The target was a YafQ family toxin of a type II toxin-antitoxin system from Gammaproteobacteria.

Target sequence: MRRSCSRTSAYDVPAGRTHRFKKDVALARRRGKDLSKLRHILERLIAEEPLSDRHRDHPLIGDDVGRSECRVEPDWLLLYKLEGEDIIFERTGPHADLFR

Starting nanobody, numbered sequentially along its chain: QVQLVESGGGLVQAGDSLRLACAASGITSGIRDMGWFRQAPGKEREYIARITWFGDKTYYADSVKGRYTISRDNAKNTAYLQMNSLKPEDTANYYCAAIATILIDLDPIVKMYWGQGTQVTVSS

Co-folded model of the target and the binder:
């Protein structure tokens, strides 16, 4: 039985990432990528802390308003979306994989 | 890995005011909503109030609406509950709760954390 909580304490949603992001991470692991670099960026984004300039974090335009892109490495990108107070990690991988 | 510590409870008279504080420590970078629940002896835990991360939205249970005010200071990772016009039926153990996003294997998970509670006793 639930509680009288308007924001419900009982929900455990996989908020903050897409199913495809999970597959992308698994692929990055199989390719031998250093996932600690990705973890560092995810932690800073969750904390709403700025990324250093080398990550080239920037919002996307046009049909992708609300989405942002940053670089984990020169050819290792992270795509994420801001929805209100939430952040959703959508894709990660080399440019060729993400923009086909 | 979020720890919540409540303070400010005590014994007061009906009609008095009390201010509770809930300080979050540990890995606090992912904390979002914070709120308060209470549990009177022999009763189920009752939701009372919640405040969003940006502090722009607050929510209250009908039983305390108009008498209680929730606020937060994100620089201190602290939420406050101002309780006015206290009644004997407000006597309870008051619990702070927080919702946080944490990473488990690079998977962001929303978790709820609870404090140990602070006792508020309102005598007539």
């Amino acid at each position: 039985m639930r509680r009288s909580c308007s924001r419900t304490s009982a929900y455990d949603v996989p908020a903050g990432r897409t199913h495809r992001f999970k597959k992308d991470v698994a692929l990055a692991r199989r390719r031998g990528k250093d996932l600690s670099k990705l973890r560092h960026i995810l932690e800073r984004l969750i904390a709403e802390e700025p990324l250093s300039d080398r990550h080239r974090d920037h919002p996307l335009i046009g049909d992708d308003v609300g989405r942002s892109e940053c670089r984990v490495e020169p050819d290792w990108l992270l795509l994420y979306k801001l929805e209100g107070e939430d952040i959703i990690f959508e894709r990660t991988g080399p440019h060729a994989d993400l923009f086909r | 890995q979020v720890q919540l510590v409540e303070s400010g409870g005590g014994l007061v008279q009906a009609g008095d005011s009390l201010r509770l504080a809930c300080a979050a420590s540990g890995i606090t970078s992912g904390i979002r909503d914070m709120g308060w629940f209470r549990q009177a002896p022999g009763k189920e835990r009752e939701y009372i109030a919640r405040i969003t991360w940006f502090g722009d939205k607050t929510y209250y249970a009908d039983s305390v609406k108009g008498r209680y005010t929730i606020s937060r200071d994100n620089a201190k990772n602290t939420a406050y509950l101002q309780m006015n016009s206290l009644k004997p039926e407000d006597t309870a153990n008051y619990y702070c709760a927080a919702i946080a996003t944490i990473l488990i294997d690079l998977d962001p998970i929303v978790k709820m954390y609870w404090g140990q509670g602070t006792q508020v006793t309102v005598s007539s």

The effect of each replacement was inferred from predicted structures, so structures and outcomes alike were computed rather than measured.

The first candidate carried M112Q and was predicted to outperform the starting nanobody. Met112, in the binder's CDR3, had made no steady contact, whereas glutamine lay against Tyr11 and Val13 in a target loop. The pose shifted, and binder residues Gly35 and Ala97 gained backbone hydrogen bonds to that tyrosine. The polar amide may have suited the loop's edge better than methionine did. This candidate became the running best.

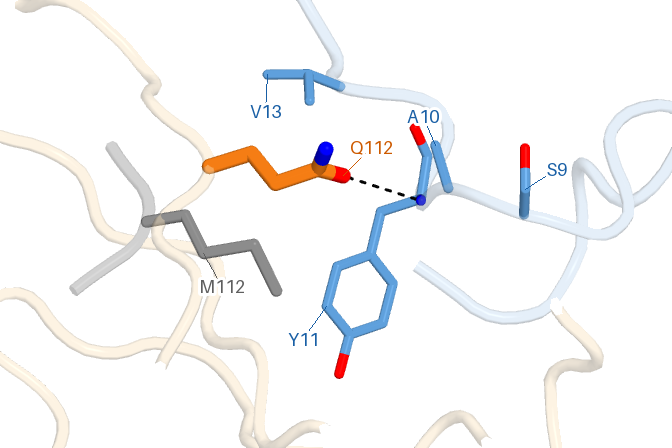
M112Q is shown with the old side chain in gray, the new one in orange, and target residues Ser9, Ala10, Tyr11 and Val13 in blue. These views use one predicted model apiece and draw its polar contacts as dashes; the description keeps to bonds found in a majority of the models.

The Y59T variant was no different from the running best in predicted binding. Neither tyrosine nor threonine at this CDR2 position engaged the target steadily, so the aromatic ring appeared dispensable. The replacement was not carried forward.

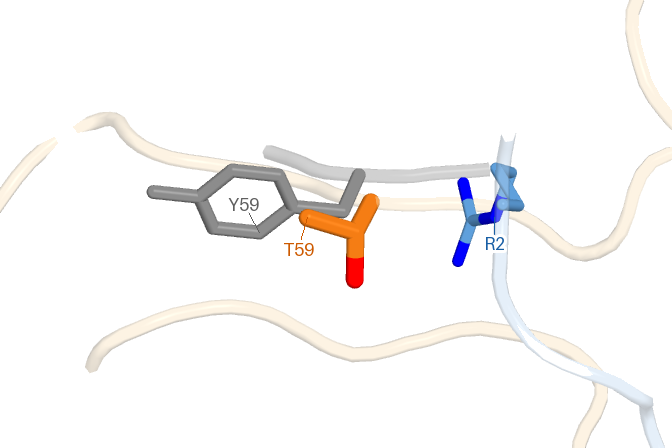
Y59T is shown with target residue Arg2.

In the G35R/L106R variant, modelled recognition of the target was far poorer. Gly35 in CDR1 had hydrogen-bonded to target Tyr11, and Leu106 in CDR3 had rested against Val25, Leu35 and Arg39 on the target's helices. The variant could not be placed reliably. Arginine plausibly crowded the first site or brought an unwelcome charge to the largely hydrophobic second, but the two effects could not be separated.

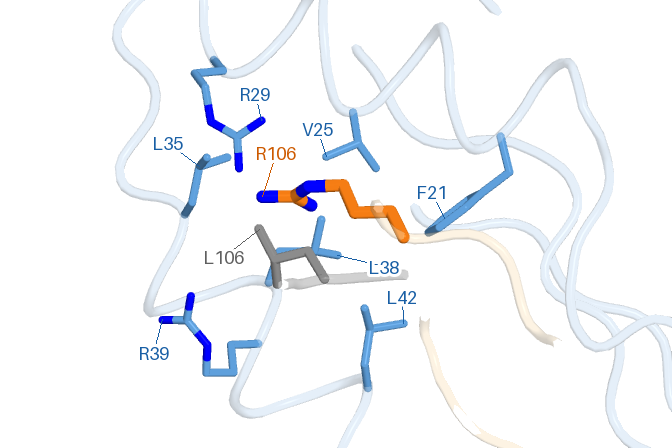
L106R is laid onto the earlier design's pose, among target residues including Val25, Leu35, Leu38 and Arg39.

The computed effect of V110L on binding was strongly unfavorable. Val110 in CDR3 had fitted against target Val13 and Pro14, while leucine only grazed target Tyr11 and Val13. The binder moved, and its Gly35 and Ala97 lost their hydrogen bonds to the tyrosine. A compact side chain seemed necessary for lying close to this loop.

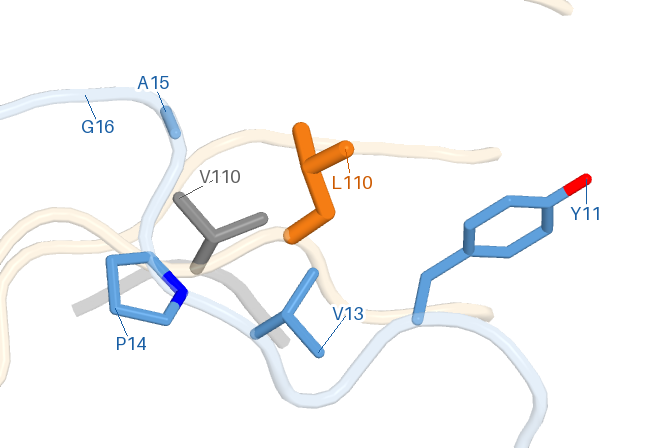
V110L is shown beside target residues Tyr11, Val13, Pro14, Ala15 and Gly16.

The binder with D107L was predicted to underperform the running best. Asp107 in CDR3 had formed salt bridges with target Arg17 and Lys22. Leucine instead touched target Thr18, Phe21 and Lys22, in a shifted pose that gave up contacts with target Ala10 and Tyr11. Nonpolar packing was apparently a poor exchange for a carboxylate between positive charges.

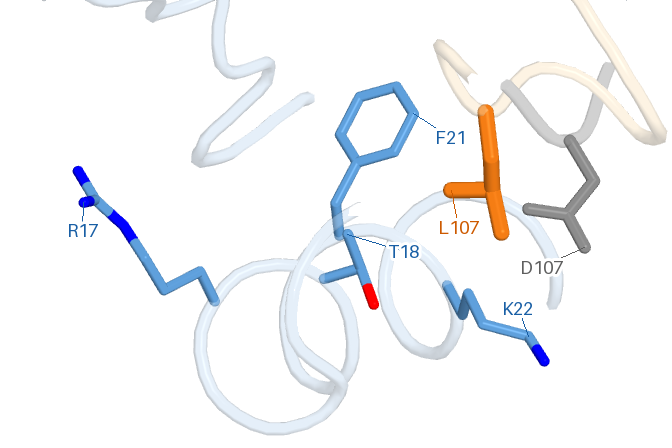
D107L is shown with target residues Arg17, Thr18, Phe21 and Lys22.

All told, the A97F/Q112L variant was expected to bind the target much more weakly. In CDR3, Ala97 had held target Tyr11 by packing and a backbone hydrogen bond, and Gln112 had lain against target Tyr11 and Val13. Neither new residue kept a steady contact, and the pose changed. Release of that loop probably explained the decline, although this candidate alone could not assign it to either replacement.

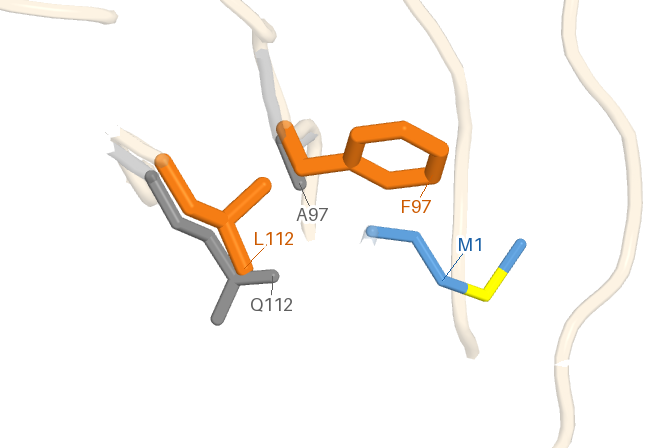
A97F/Q112L is shown with target Met1, the old binder laid onto the new pose.

When F54L was assessed, the binder fell short of the running best in the prediction. Phe54 in CDR2 had leaned on target Glu48, and leucine found no lasting partner. The binder shifted, and its framework residue Phe37 left target Ala10 and Tyr11. The broad ring may have supplied a reach that leucine lacked.

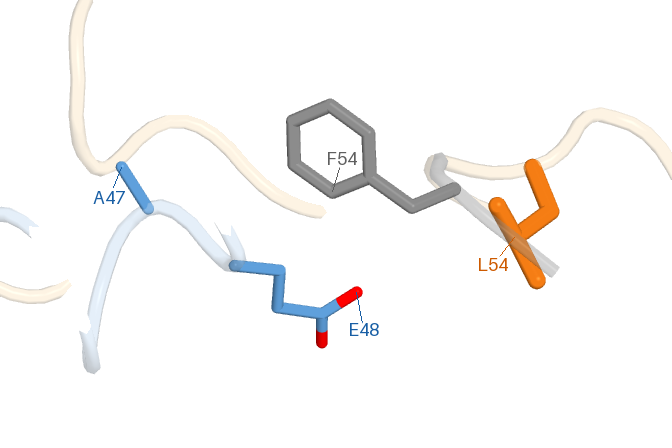
F54L is shown with target residues Ala47 and Glu48.

The R50K/D107E variant was a weaker predicted binder than the running best. Arg50 in CDR2 had only brushed target Tyr11, and lysine made no steady contact. Binder Glu107 kept the salt bridge to target Arg17 but lost the one to Lys22. This suggested that the length of the acid mattered as well as its charge, though a contribution from R50K could not be excluded.

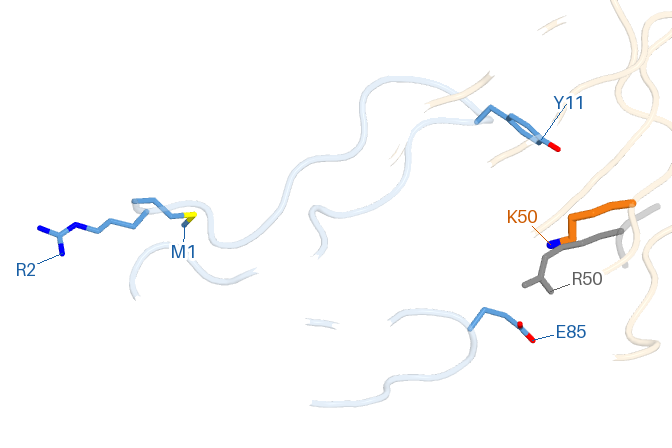
R50K is shown with target residues Met1, Arg2, Tyr11 and Glu85.

With A97F alone, computed recognition of the target was far poorer. Phenylalanine lost both the packing and the backbone hydrogen bond that binder Ala97 had made with target Tyr11, and the pose moved. The ring was probably too bulky to permit the same close approach. This replacement was thus sufficient for a large decline without Q112L.

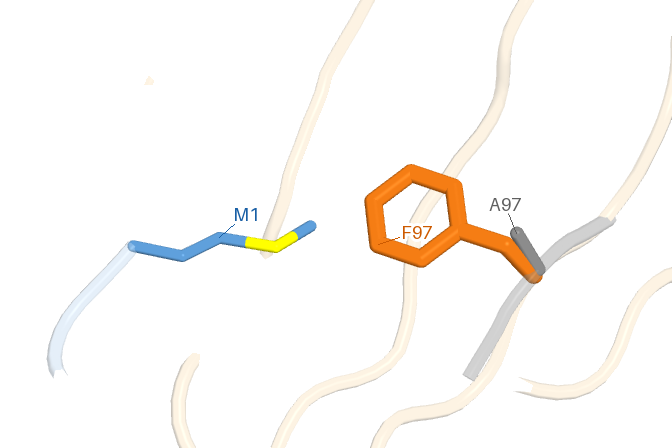
A97F is shown with target Met1, the old binder superimposed on the new pose.

The predicted effect of R32K on binding was unfavorable. Like Arg32 in CDR1, lysine hydrogen-bonded to the backbone of target Ile46 and paired with target Glu48, and it added packing against the isoleucine. These local contacts did not explain the result. The cause may have been the accompanying shift, which drew binder Gly35 and Phe37 off target Tyr11.

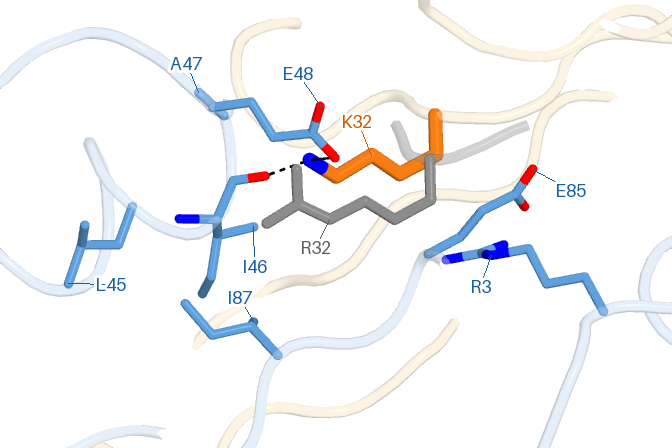
R32K is shown among target residues including Ile46, Ala47, Glu48 and Glu85.

The binder with I99R was predicted to outbind the running best, which still carried only M112Q. Ile99 in CDR3 had packed against target Tyr11. Arginine preserved that contact and added salt bridges to target Glu85 and Asp86, while binder Arg50 also paired with the glutamate. Its long aliphatic stem apparently stood in for isoleucine while its charged tip reached the acidic patch. I99R was carried forward.

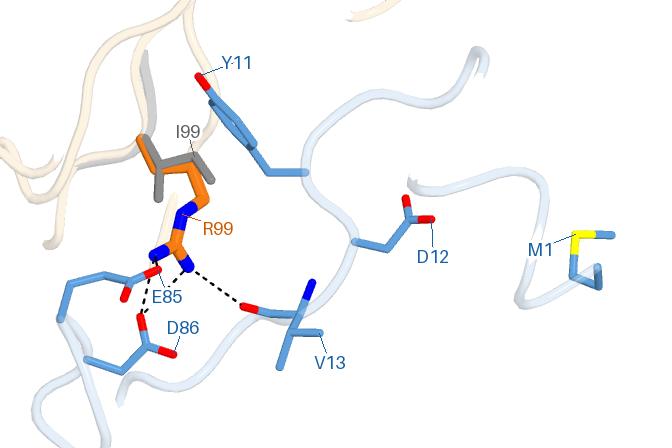
I99R is shown with target residues including Tyr11, Asp12, Glu85 and Asp86.

On balance, the K57R variant was expected to bind the target about as well as the running best. Lys57 in CDR2 had no steady partner, whereas arginine formed a salt bridge with target Glu85. Meanwhile, binder Phe37 lost contact with target Ala10. The changes may have cancelled, or another ion pair to an already engaged glutamate may have added little. Lysine was retained.

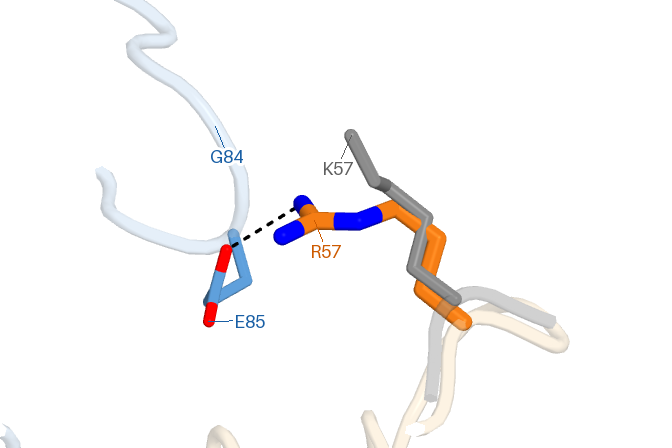
K57R is shown with target residues Gly84 and Glu85.

On assessment, the G35V/D56G candidate surpassed the running best in predicted binding. Binder position 35 exchanged its backbone hydrogen bond to target Tyr11 for packing against target Ala10, while position 56 in CDR2 made no steady contact before or after. Binder Arg99 gained a hydrogen bond to the backbone of target Asp12, and framework Trp114 met target Tyr11. Target Glu85 lost its salt bridge with binder Arg50 but was also relieved of the nearby like charge of binder Asp33. A small hydrophobic side chain may have improved the fit to the loop, but neither replacement was tested alone. Both were carried forward.

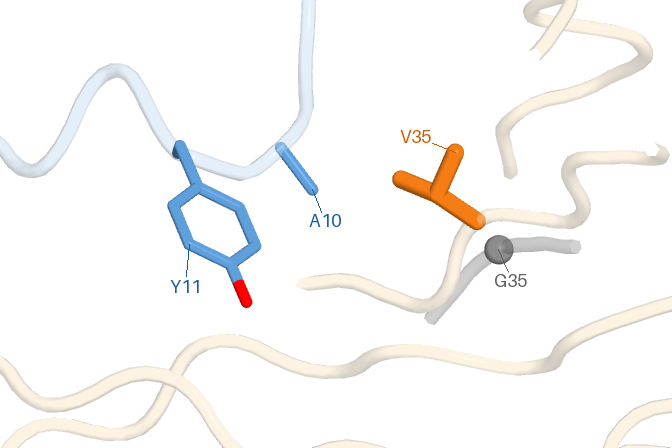
G35V is shown with target residues Ala10 and Tyr11.

The L103F variant was modelled as a much weaker binder than the running best. Leu103 in CDR3 had sat against Leu42 and Ile46 on a target helix. Phenylalanine touched these and also target Arg39 and Glu43, but the pose shifted, separating binder Val35 and Phe37 from target Ala10 and binder Leu106 from target Val25. The larger ring seemed to gain local contact at the expense of the wider fit.

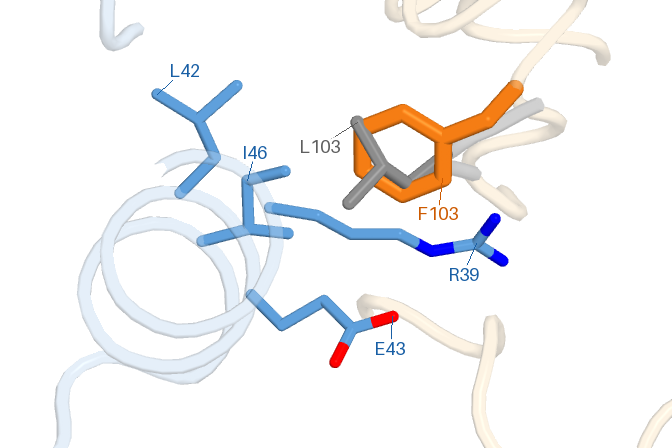
L103F is shown with target residues Arg39, Leu42, Glu43 and Ile46.

In the S29I variant, predicted recognition was far poorer. Ser29 in CDR1 had only skimmed target Ile46 and Ala47, and isoleucine made no steady contact. In the altered pose, binder Arg32 lost both its hydrogen bond to target Ile46 and its salt bridge with target Glu48. The small polar serine may have mattered by maintaining the shape of CDR1.

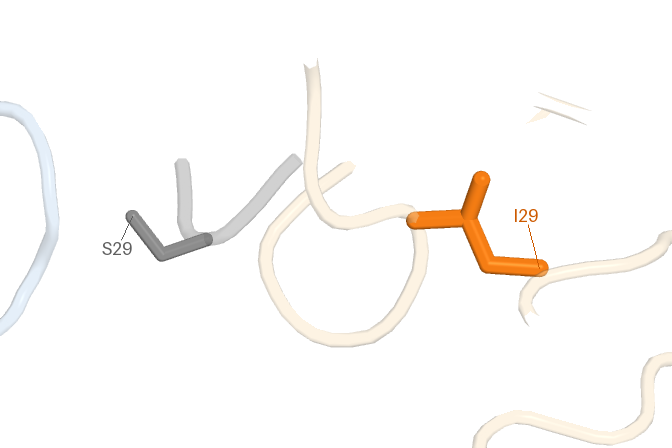
S29I is shown with the old binder laid onto the new pose and no target residue near enough to draw.

For T52V, the computed effect on binding was sharply unfavorable. Threonine and valine at this CDR2 position both lay against target Glu85. Elsewhere, binder Val35 and Phe37 lost target Ala10, while binder Val35 and Ala97 gained contact with target Tyr11. Exchanging a hydroxyl for a methyl group beside a carboxylate could have been costly, but the contacts did not account for so large a decline.

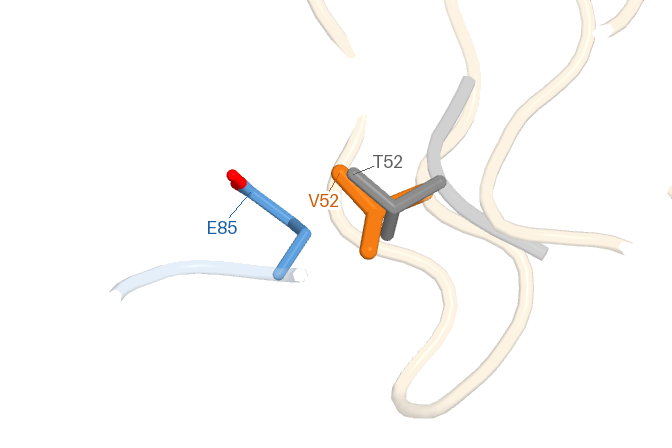
T52V is shown with target residue Glu85.

The binder with P108L was predicted to fall far below the running best. Pro108 in CDR3 had nestled against target Gly16, Arg17, Phe21 and Phe89. Leucine lost the glycine and reached target Ile46, which binder Leu103 no longer touched, and contacts with target Ala10 were lost as well. Proline's compact ring and restricted backbone had probably held CDR3 in a shape that served its neighbors.

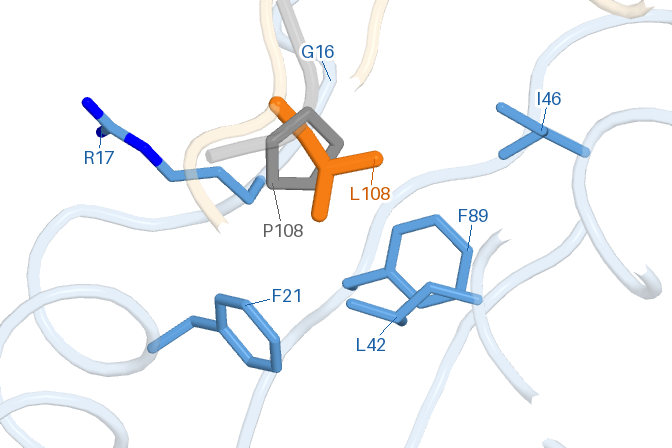
P108L is shown with target residues Gly16, Arg17, Phe21, Leu42, Ile46 and Phe89.

The best design overall carried G35V/D56G/I99R/M112Q. It was predicted to bind far better than the starting nanobody, and its interface was modelled with confidence.

Final sequence: QVQLVESGGGLVQAGDSLRLACAASGITSGIRDMVWFRQAPGKEREYIARITWFGGKTYYADSVKGRYTISRDNAKNTAYLQMNSLKPEDTANYYCAARATILIDLDPIVKQYWGQGTQVTVSS

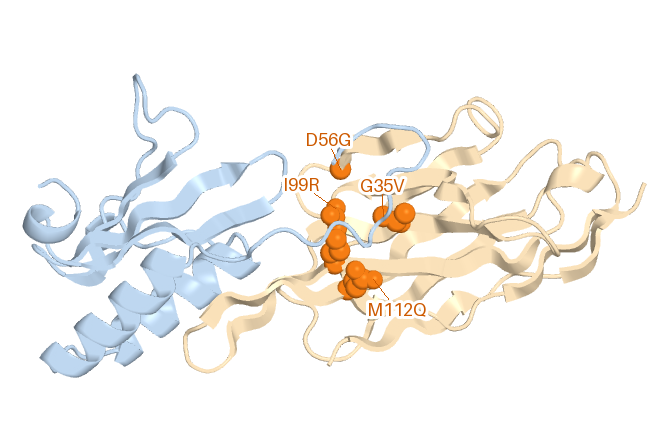
The whole final complex is shown with the target in pale blue, the binder in pale orange, and side chains that differ from the start as orange spheres.

The predictions favored a binder that held the target loop from Ala10 to Pro14 while staying seated on the helices. Binder Val35 and Phe37 met target Ala10, binder Gln112 and Trp114 met target Tyr11, and binder Val110 covered target Val13 and Pro14. This arrangement preferred a small residue at binder position 97, a compact one at 110 and glutamine at 112. Arginine was favored at 99, where it first paired with target acids and, in the final design, bonded to the backbone of target Asp12.

On and around the helices, the predictions favored moderately sized nonpolar residues in the binder's Leu103, Leu106 and Pro108, with complementary charges beside them. Binder Asp107 bridged target Arg17 and Lys22, and binder Asp105, which was never varied, paired with target Arg29. Near target Glu48 and Glu85, the preferred binder residues were the positive Arg32, the aromatic Phe54 and the hydroxyl-bearing Thr52, with Ser29 perhaps supporting CDR1.

The changes to avoid, by these predictions, were added bulk at binder positions 29, 97, 103, 108 and 110, loss of the short acid at 107, and even the conservative exchanges tried at 32, 52 and 54. A new local contact seldom compensated for a shift that loosened the binder's hold on target Ala10 and Tyr11.